# Reading a nanobody interface through its substitutions

The target is a putative pterin-4-alpha-carbinolamine dehydratase from Actinomycetes, and the binder is a 120-residue nanobody. All structures and binding effects here are computed predictions, not experimental measurements.

Target sequence: MAELLTDEELTSALTHLPLWRRDGSTIVRSVELASFPQAIQVVNRVAEIAENDDHHPDIDIRWRTLTFVLSTHSAGGLTAKDTALATEIDAVIEAVHPGTTEA

Starting nanobody: EVQLVESGGGLVQPGGSLTLSCAASGFSVSGIKLAWYRQAPGKKRELVAGVDEEDNAAYMDSVKGRFTISRDNAKNSVYLQMNSLRAEDTAVYYCAAWIYDDDGIAKEYWGQGTLVTVSS

In silico complex, binder last:
Amino acid sequence: MAELLTDEELTSALTHLPLWRRDGSTIVRSVELASFPQAIQVVNRVAEIAENDDHHPDIDIRWRTLTFVLSTHSAGGLTAKDTALATEIDAVIEAVHPGTTEA
Amino acid sequence: EVQLVESGGGLVQPGGSLTLSCAASGFSVSGIKLAWYRQAPGKKRELVAGVDEEDNAAYMDSVKGRFTISRDNAKNSVYLQMNSLRAEDTAVYYCAAWIYDDDGIAKEYWGQGTLVTVSS
Repeated sequence: MAELLTDEELTSALTHLPLWRRDGSTIVRSVELASFPQAIQVVNRVAEIAENDDHHPDIDIRWRTLTFVLSTHSAGGLTAKDTALATEIDAVIEAVHPGTTEA
Repeated sequence: EVQLVESGGGLVQPGGSLTLSCAASGFSVSGIKLAWYRQAPGKKRELVAGVDEEDNAAYMDSVKGRFTISRDNAKNSVYLQMNSLRAEDTAVYYCAAWIYDDDGIAKEYWGQGTLVTVSS
């Protein structure tokens, strides 16, 4: 059974995940991709990772904007599985749509 | 126009101190994520210190107890106080900010960097 992150652990982990925002017992990231097919490519790659990890995000797809919501329902909050998956999702987005920084 | 401008870098001896400043314009530093990163020659850019929307700070292990990040809302600035400097702290230091729009999409902004050299 995965253990809940302490507030200190979560603060430290989220400092490394600046594109993710805490929302209660979840962490959330939204991203706009260049096209609908590109968004689906991200979803498909994330699905493979999630299945291998046996830990799955909630995914909302609105045209080319994706929203990922992560939590560990069995633990009732956030665990290291959530922050690890967030890191993997960031890597997928960067690989599919590099240079997501805006000026 | 969003802009971040770092200052305060320079040459300092081991054991010395420096204060880096990052002046923000085009947005308020209040209530947003801010961070200092550094990049040494031949190395990847690494997080040094960050402060979240609620002023909770986190530091990389090698700088804990030596460096302090702080936010000054009145001057619209973020600082990095660096004490007990070591040669391995030599790097270009970058200020970063994350501003979320109404759809929750983060926009990431970086300064140009300020060089810190720690050498005898």

Residues are numbered sequentially along each chain, not by an antibody scheme.

The starting nanobody sits across a helix, a loop and neighboring strands of the target. Its framework Leu47 rests on the helix at Thr15 and His16, and its CDR2 Ala58 also meets Thr15. At the target's loop, CDR1 Lys33 hydrogen-bonds to the backbone of Pro18 and Trp20, while CDR3 Trp98 and Ala106 cover Pro18 and Leu19, respectively. CDR3 also reaches the strands, with Tyr100 against target Arg21 and Ile105 across target Ser30, Val31 and Glu32.

Each candidate is built on and compared with the best design so far, called the parent. Substitutions always refer to the nanobody.

## 1. p.Asp103Arg

Asp103 in CDR3 only grazes target Ser30. What is the effect of p.Asp103Arg on binding?

Prediction: Positive.

The arginine forms a salt bridge with target Glu32. Replacing a negative charge with a long, positive side chain near that carboxylate probably explains the gain. This candidate becomes the parent.

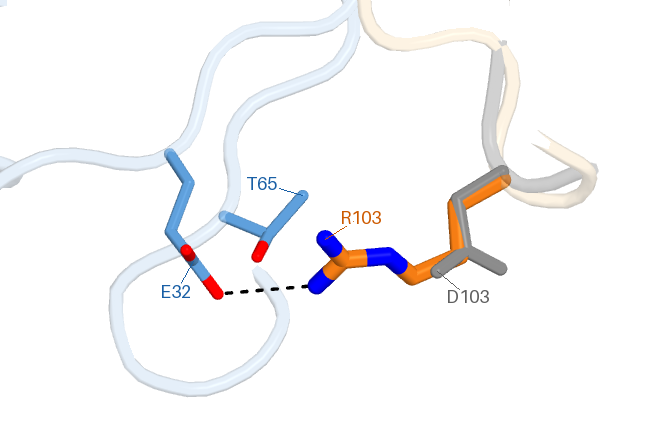
Close-up of p.Asp103Arg, with the old side chain in gray, the new one in orange and target Glu32 and Thr65 in blue. Dashes in these pictures mark polar contacts in a single prediction; the text counts only contacts that most of the models share.

## 2. p.Gly50Ala, p.Asp52Tyr and p.Tyr109Lys

In CDR2, Gly50 brushes target Thr15 and Asp52 brushes target Thr11. Tyr109 in CDR3 has no steady contact. Are these substitutions likely to hurt the interaction?

Prediction: Yes, badly.

Tyr52 lies against target Thr11 and Leu14, and binder Asn56 gains a hydrogen bond to that threonine. However, binder Leu47 loses target His16, and binder Ala58 loses target Ser12 and Thr15. Added bulk may shift the nanobody on the helix, though no single substitution can be blamed.

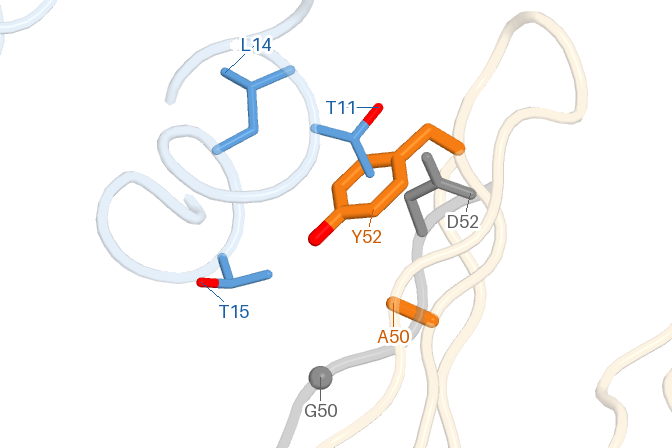
Substitutions p.Asp52Tyr and p.Gly50Ala beside target Thr11, Leu14 and Thr15.

## 3. p.Asn56Thr and p.Tyr100Arg

Asn56 in CDR2 just reaches target Thr11. The parent's Tyr100 leans on target Arg21 and hydrogen-bonds to the backbone of target Pro18. Is this candidate worse at binding than the parent?

Prediction: No, they are comparable.

Thr56 settles against target Thr11. Arg100 stays against target Arg21, bringing like charges together, and lacks the tyrosine's hydrogen bond. Binder Lys33 gains a hydrogen bond to the backbone of target Leu14, while binder Ala58 loses target Ser12. Gains and losses may cancel, and the parent stays.

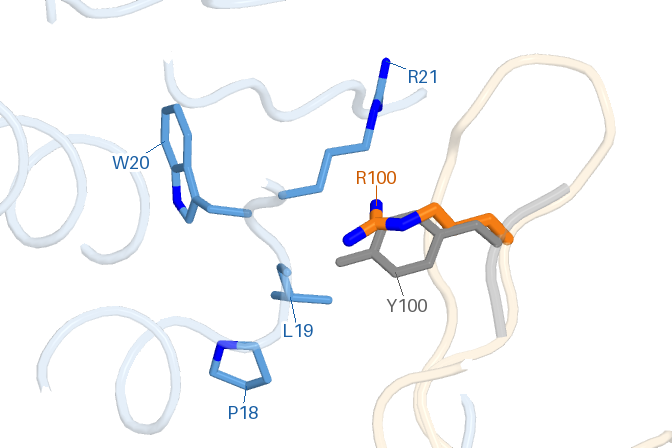
Substitution p.Tyr100Arg beside target Pro18, Leu19, Trp20 and Arg21.

## 4. p.Asn56Thr, p.Arg103Tyr and p.Ala106Val

In the parent, Asn56 grazes target Thr11, Arg103 pairs with target Glu32, and Ala106 rests on target Leu19. Does this candidate bind better, worse or the same?

Prediction: Much worse.

Thr56 meets target Thr11 and Val106 keeps contact with target Leu19, but Tyr103 only skims target Ser30. The lost salt bridge is the likeliest cause, given candidate 1, although the bulkier valine could contribute.

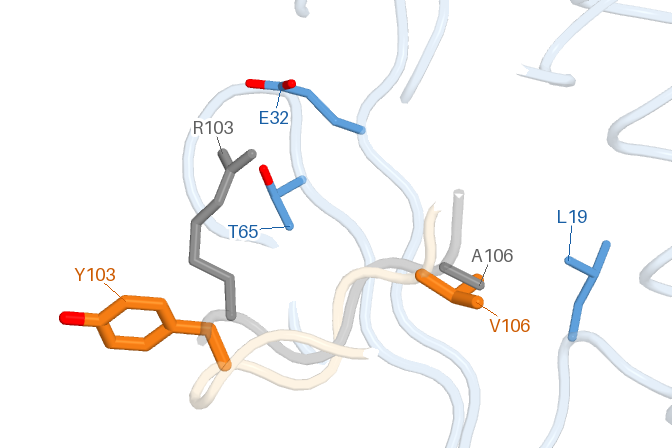
Substitutions p.Ala106Val and p.Arg103Tyr with target Leu19, Glu32 and Thr65.

## 5. p.Asn56His and p.Glu108Gln

Binder Asn56 lightly touches target Thr11, as CDR3 Glu108 does target Leu19, Thr101 and Glu102. Would these substitutions help or hurt?

Prediction: Neither, really.

His56 remains marginal. Gln108 makes a backbone-to-backbone hydrogen bond with target Thr101. Binder Lys107 also meets that residue and hydrogen-bonds to the backbone of target Thr100 and Glu102. These contacts involve the target's C-terminal tail, which may be too mobile to offer much. The parent is kept.

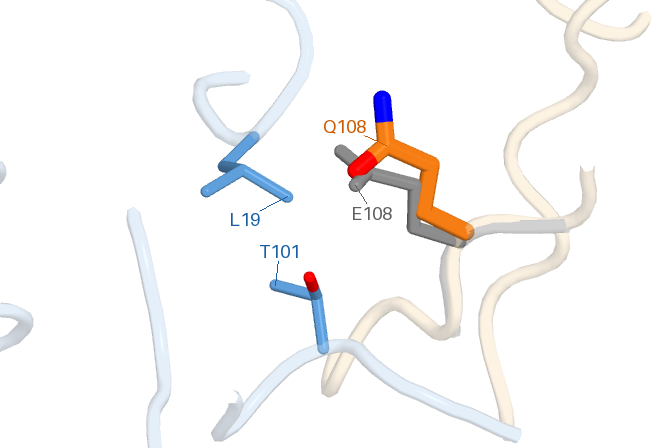
Substitution p.Glu108Gln near target Leu19 and Thr101.

## 6. p.Asp52Asn and p.Ile105Thr

The parent's Asp52 skims target Thr11, and its Ile105 lies on target Ser30 and Val31. What is the effect of this pair on binding?

Prediction: Negative.

Asn52 is as peripheral as the aspartate, while Thr105 hardly reaches the two strand residues. The salt bridge from binder Arg103 to target Glu32 also disappears. Isoleucine's larger, nonpolar side chain may help hold CDR3 where that bridge can form.

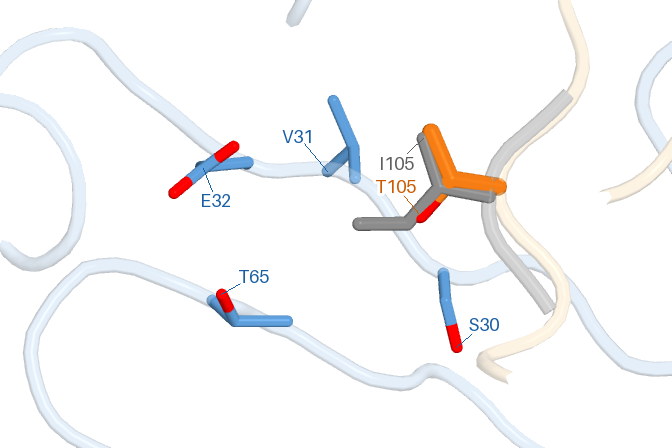
Substitution p.Ile105Thr with target Ser30, Val31, Glu32 and Thr65.

## 7. p.Ala58Ile

The parent's Ala58 nestles against Ser12 and Thr15 of the target helix. Is p.Ala58Ile likely to hurt the interaction?

Prediction: Yes, it likely does.

Isoleucine touches the same two residues and adds no partner, so the contacts alone do not explain the decline. A branched side chain may fit poorly where a methyl group suffices.

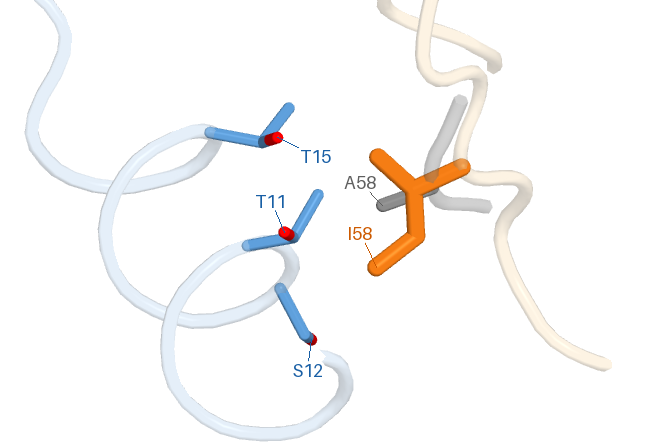
Substitution p.Ala58Ile beside target Thr11, Ser12 and Thr15.

## 8. p.Ala58Gly and p.Tyr109His

Binder Ala58 sits on target Ser12 and Thr15, while binder Tyr109 has no lasting partner. Does this candidate bind less well than the parent?

Prediction: Yes, it is worse.

Gly58 keeps only a faint contact with target Thr15, and His109 makes no steady one. Losing alanine's methyl group plausibly loosens the fit against the helix, though the two substitutions are not separated.

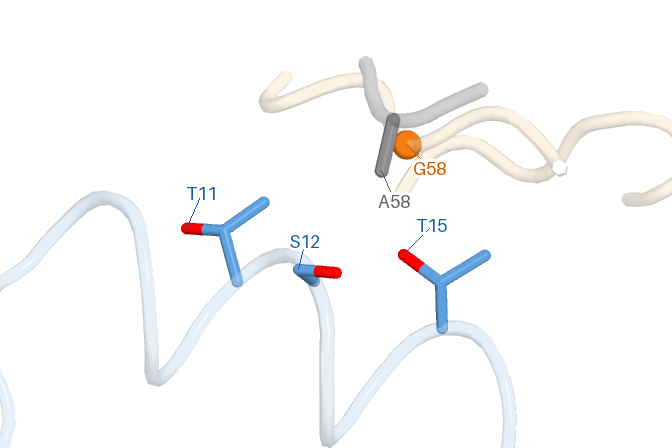
Substitution p.Ala58Gly beside target Thr11, Ser12 and Thr15.

## 9. p.Asn56Arg and p.Glu108Gly

Both old residues make only glancing contacts, Asn56 with target Thr11 and Glu108 with target Leu19, Thr101 and Glu102. Is binding better, worse or the same with this pair?

Prediction: Better.

Arg56 lies against target Arg22, Gly108 has no steady contact, and binder Ala58 gains target Thr11. Arginines can stack despite their like charges, and removing the glutamate might ease repulsion from target Glu102. Either could contribute, and both substitutions pass into the new parent.

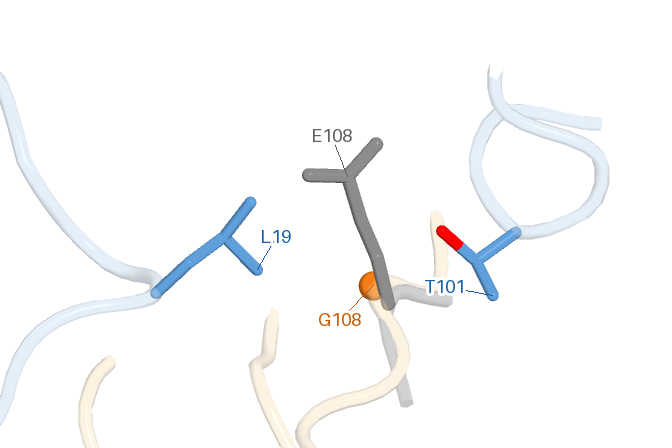
Substitution p.Glu108Gly near target Leu19 and Thr101.

## 10. p.Tyr100Ile and p.Lys107Phe

Binder Tyr100 hydrogen-bonds to the backbone of target Pro18 and rests on target Arg21. Lys107 in CDR3 has no stable partner. Would these substitutions help or hurt?

Prediction: Neither, to speak of.

Ile100 loses the hydrogen bond and only grazes target Arg21, while Phe107 brushes the target's tail from Thr100 to Glu102. The tyrosine's bond seems dispensable, unless the phenylalanine compensates. The parent is unchanged.

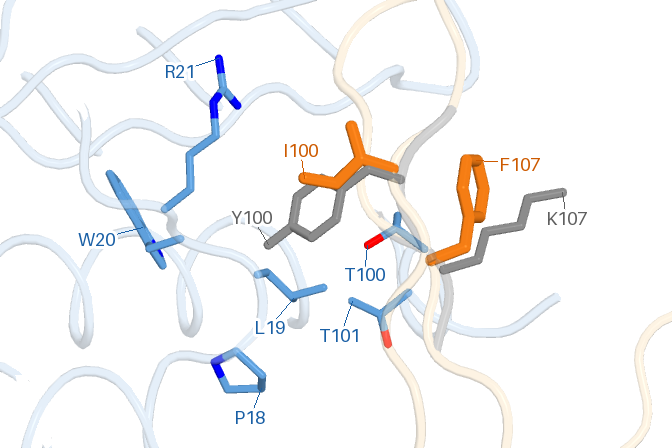
Substitutions p.Tyr100Ile and p.Lys107Phe with target Pro18 through Arg21, Thr100 and Thr101.

## 11. p.Arg56Phe

The parent's Arg56 lies against target Arg22, placing two positive charges close together. What does p.Arg56Phe do to binding?

Prediction: The effect is strongly negative.

Phenylalanine leaves target Arg22 and merely skims target Thr11. This lone substitution suggests that the arginine contact is worth more than any repulsion costs. A hydrophobic ring with little to cover may add its own penalty.

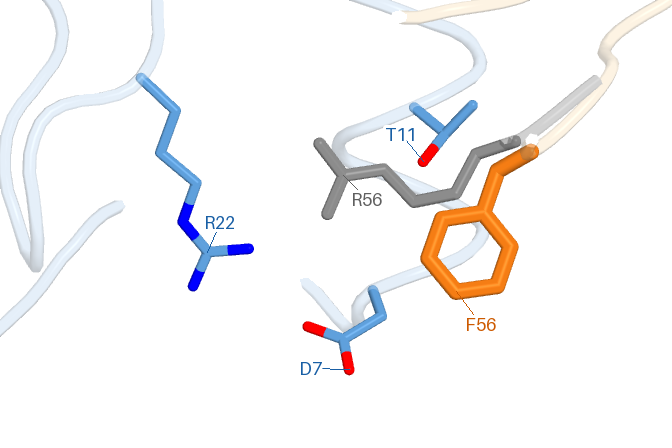
Substitution p.Arg56Phe with target Asp7, Thr11 and Arg22.

## 12. p.Lys33Trp and p.Ile105Tyr

Binder Lys33 rests on target Pro18 and hydrogen-bonds to the backbone there and at Trp20. Binder Ile105 spans target Ser30, Val31 and Glu32. Is this candidate worse at binding than the parent?

Prediction: Yes, far worse.

The complex cannot be modelled with confidence, so the new contacts are unknown. Large aromatic rings may crowd one or both sites, and tryptophan lacks lysine's flexible reach to the backbone.

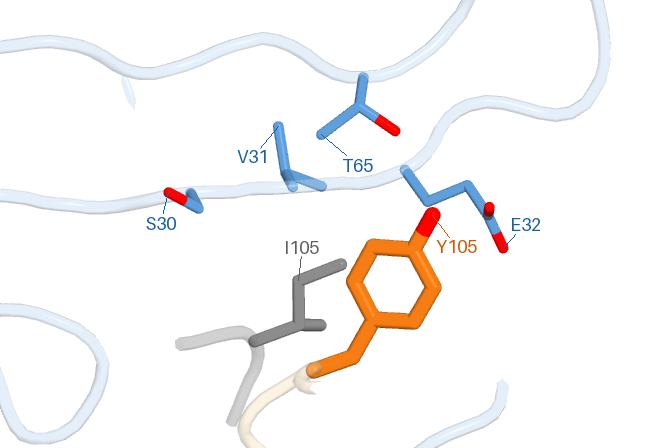
Substitution p.Ile105Tyr, laid onto the parent's pose, with target Ser30, Val31, Glu32 and Thr65.

## 13. p.Trp98Tyr, p.Ile99Leu and p.Tyr100Phe

In CDR3, Trp98 covers target Pro18, Ile99 has no steady contact, and Tyr100 meets target Arg21 and hydrogen-bonds to the backbone of target Pro18. Does this candidate bind better, worse or the same?

Prediction: Better.

Tyr98 covers target Pro18 and Leu19, while Leu99 stays out of the interface. Phe100 gives up the hydrogen bond but lies along target Leu19, Trp20 and Arg21. Broader aromatic packing over this largely nonpolar stretch is the likely reason, though the credit cannot be divided. All three substitutions join the parent.

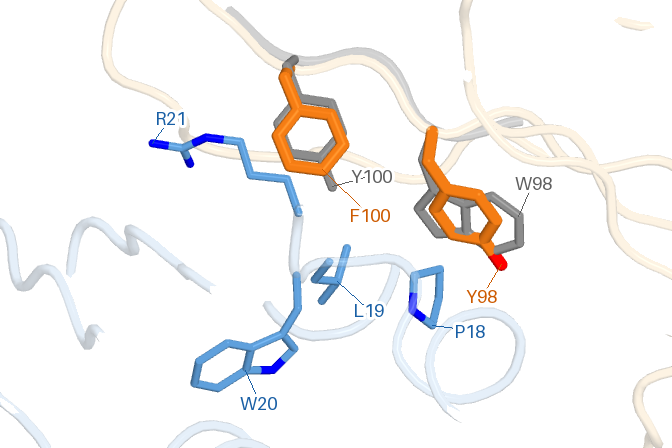
Substitutions p.Tyr100Phe and p.Trp98Tyr with target Pro18, Leu19, Trp20 and Arg21.

## 14. p.Gly50Ile

Binder Gly50, having no side chain, scarcely reaches target Thr15. Is p.Gly50Ile likely to hurt the interaction?

Prediction: Yes, it likely hurts.

Ile50 presses against target Thr15, and binder Lys33 picks up a hydrogen bond to the backbone of target Pro18 that this parent lacks. Yet binder Leu47 loses target His16, as in candidate 2. A side chain at position 50 may wedge the helix away from the framework.

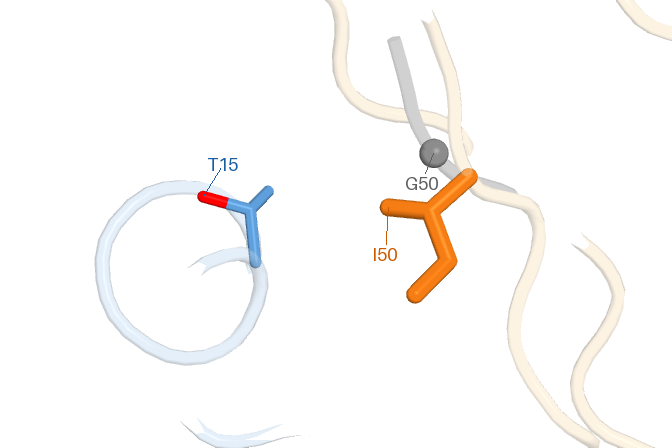
Substitution p.Gly50Ile beside target Thr15.

## 15. p.Lys33Leu and p.Tyr109Phe

The parent's Lys33 rests on target Pro18 and hydrogen-bonds to the backbone of target Trp20. Its Tyr109 grazes target Ala103. Would this pair help or hurt?

Prediction: Hurt.

Leu33 keeps the proline contact, but its side chain cannot donate a hydrogen bond. Phe109 has no steady partner, and binder Arg56 gains target Thr11. The missing bond to the loop is the most plausible cost.

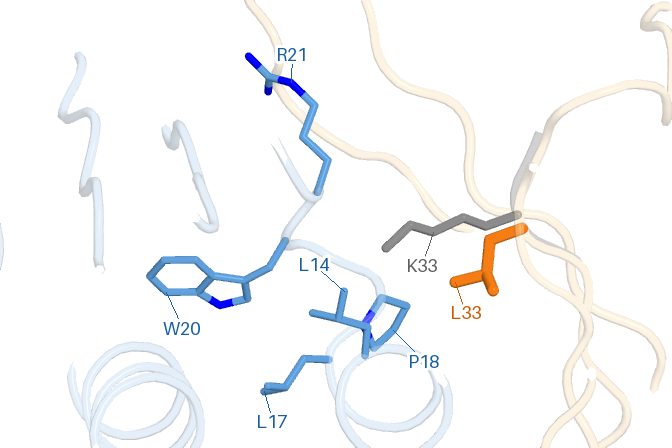
Substitution p.Lys33Leu with target Leu14, Leu17, Pro18, Trp20 and Arg21.

## 16. p.Ala58Asn and p.Tyr109Met

The parent's Ala58 sits against target Thr11 and Ser12, and its Tyr109 brushes target Ala103. What is the effect of these substitutions on binding?

Prediction: Negative.

Asn58 contacts target Ser12 and Thr15 instead, while Met109 keeps the faint tail contact. Together with candidates 7 and 8, this suggests a space sized for alanine, although methionine may play a part.

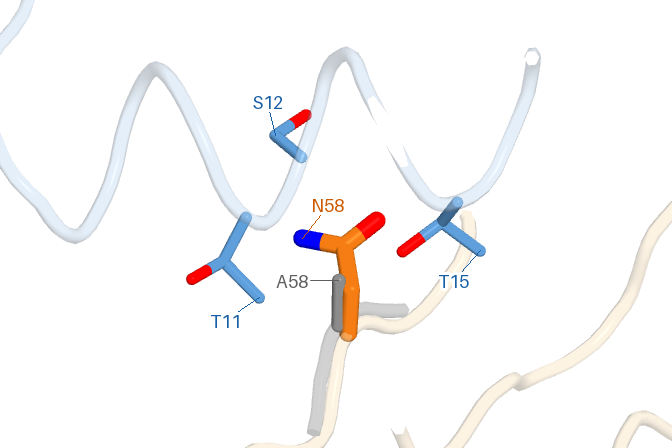
Substitution p.Ala58Asn beside target Thr11, Ser12 and Thr15.

## What this target wants from a binder

Candidate 13 ranks highest and is predicted to bind far better than the start, with a confidently modelled interface. It carries p.Asn56Arg, p.Trp98Tyr, p.Ile99Leu, p.Tyr100Phe, p.Asp103Arg and p.Glu108Gly.

Final nanobody: EVQLVESGGGLVQPGGSLTLSCAASGFSVSGIKLAWYRQAPGKKRELVAGVDEEDRAAYMDSVKGRFTISRDNAKNSVYLQMNSLRAEDTAVYYCAAYLFDDRGIAKGYWGQGTLVTVSS

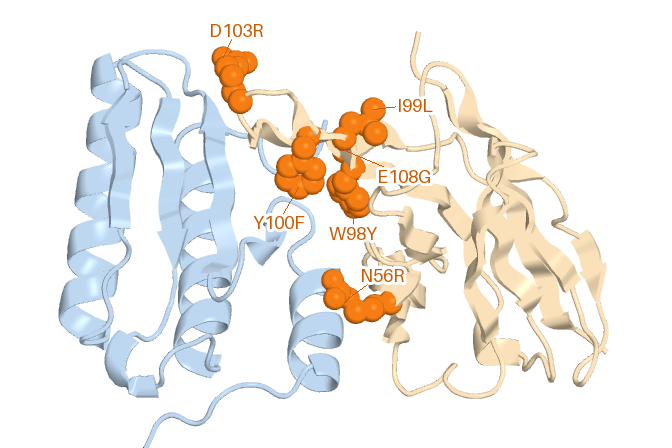
The whole final complex, with the target in pale blue, the nanobody in pale orange and side chains that differ from the start as orange spheres.

At the target's strands, the predictions favor binder Arg103 for its salt bridge to target Glu32, supported by nonpolar Ile105 in the same CDR. They also strongly prefer arginine to phenylalanine at binder position 56, even beside target Arg22.

Over target Pro18 to Arg21, they favor the nanobody's aromatic Tyr98 and Phe100, with its Ala106 alongside and its Lys33 donating a hydrogen bond to the backbone. Against the helix, they favor small residues, binder Gly50 and Ala58, with binder Leu47 in reach of target Thr15 and His16. Binder Gly108 makes a backbone hydrogen bond to target Ala103 in the final model, but extra tail contacts show no clear benefit of their own.

The predictions argue against adding bulk at binder positions 50 and 58. Less directly, because other substitutions come along, they also disfavor trimming Ala58 to glycine, giving up the salt bridge, or replacing Lys33 or Ile105.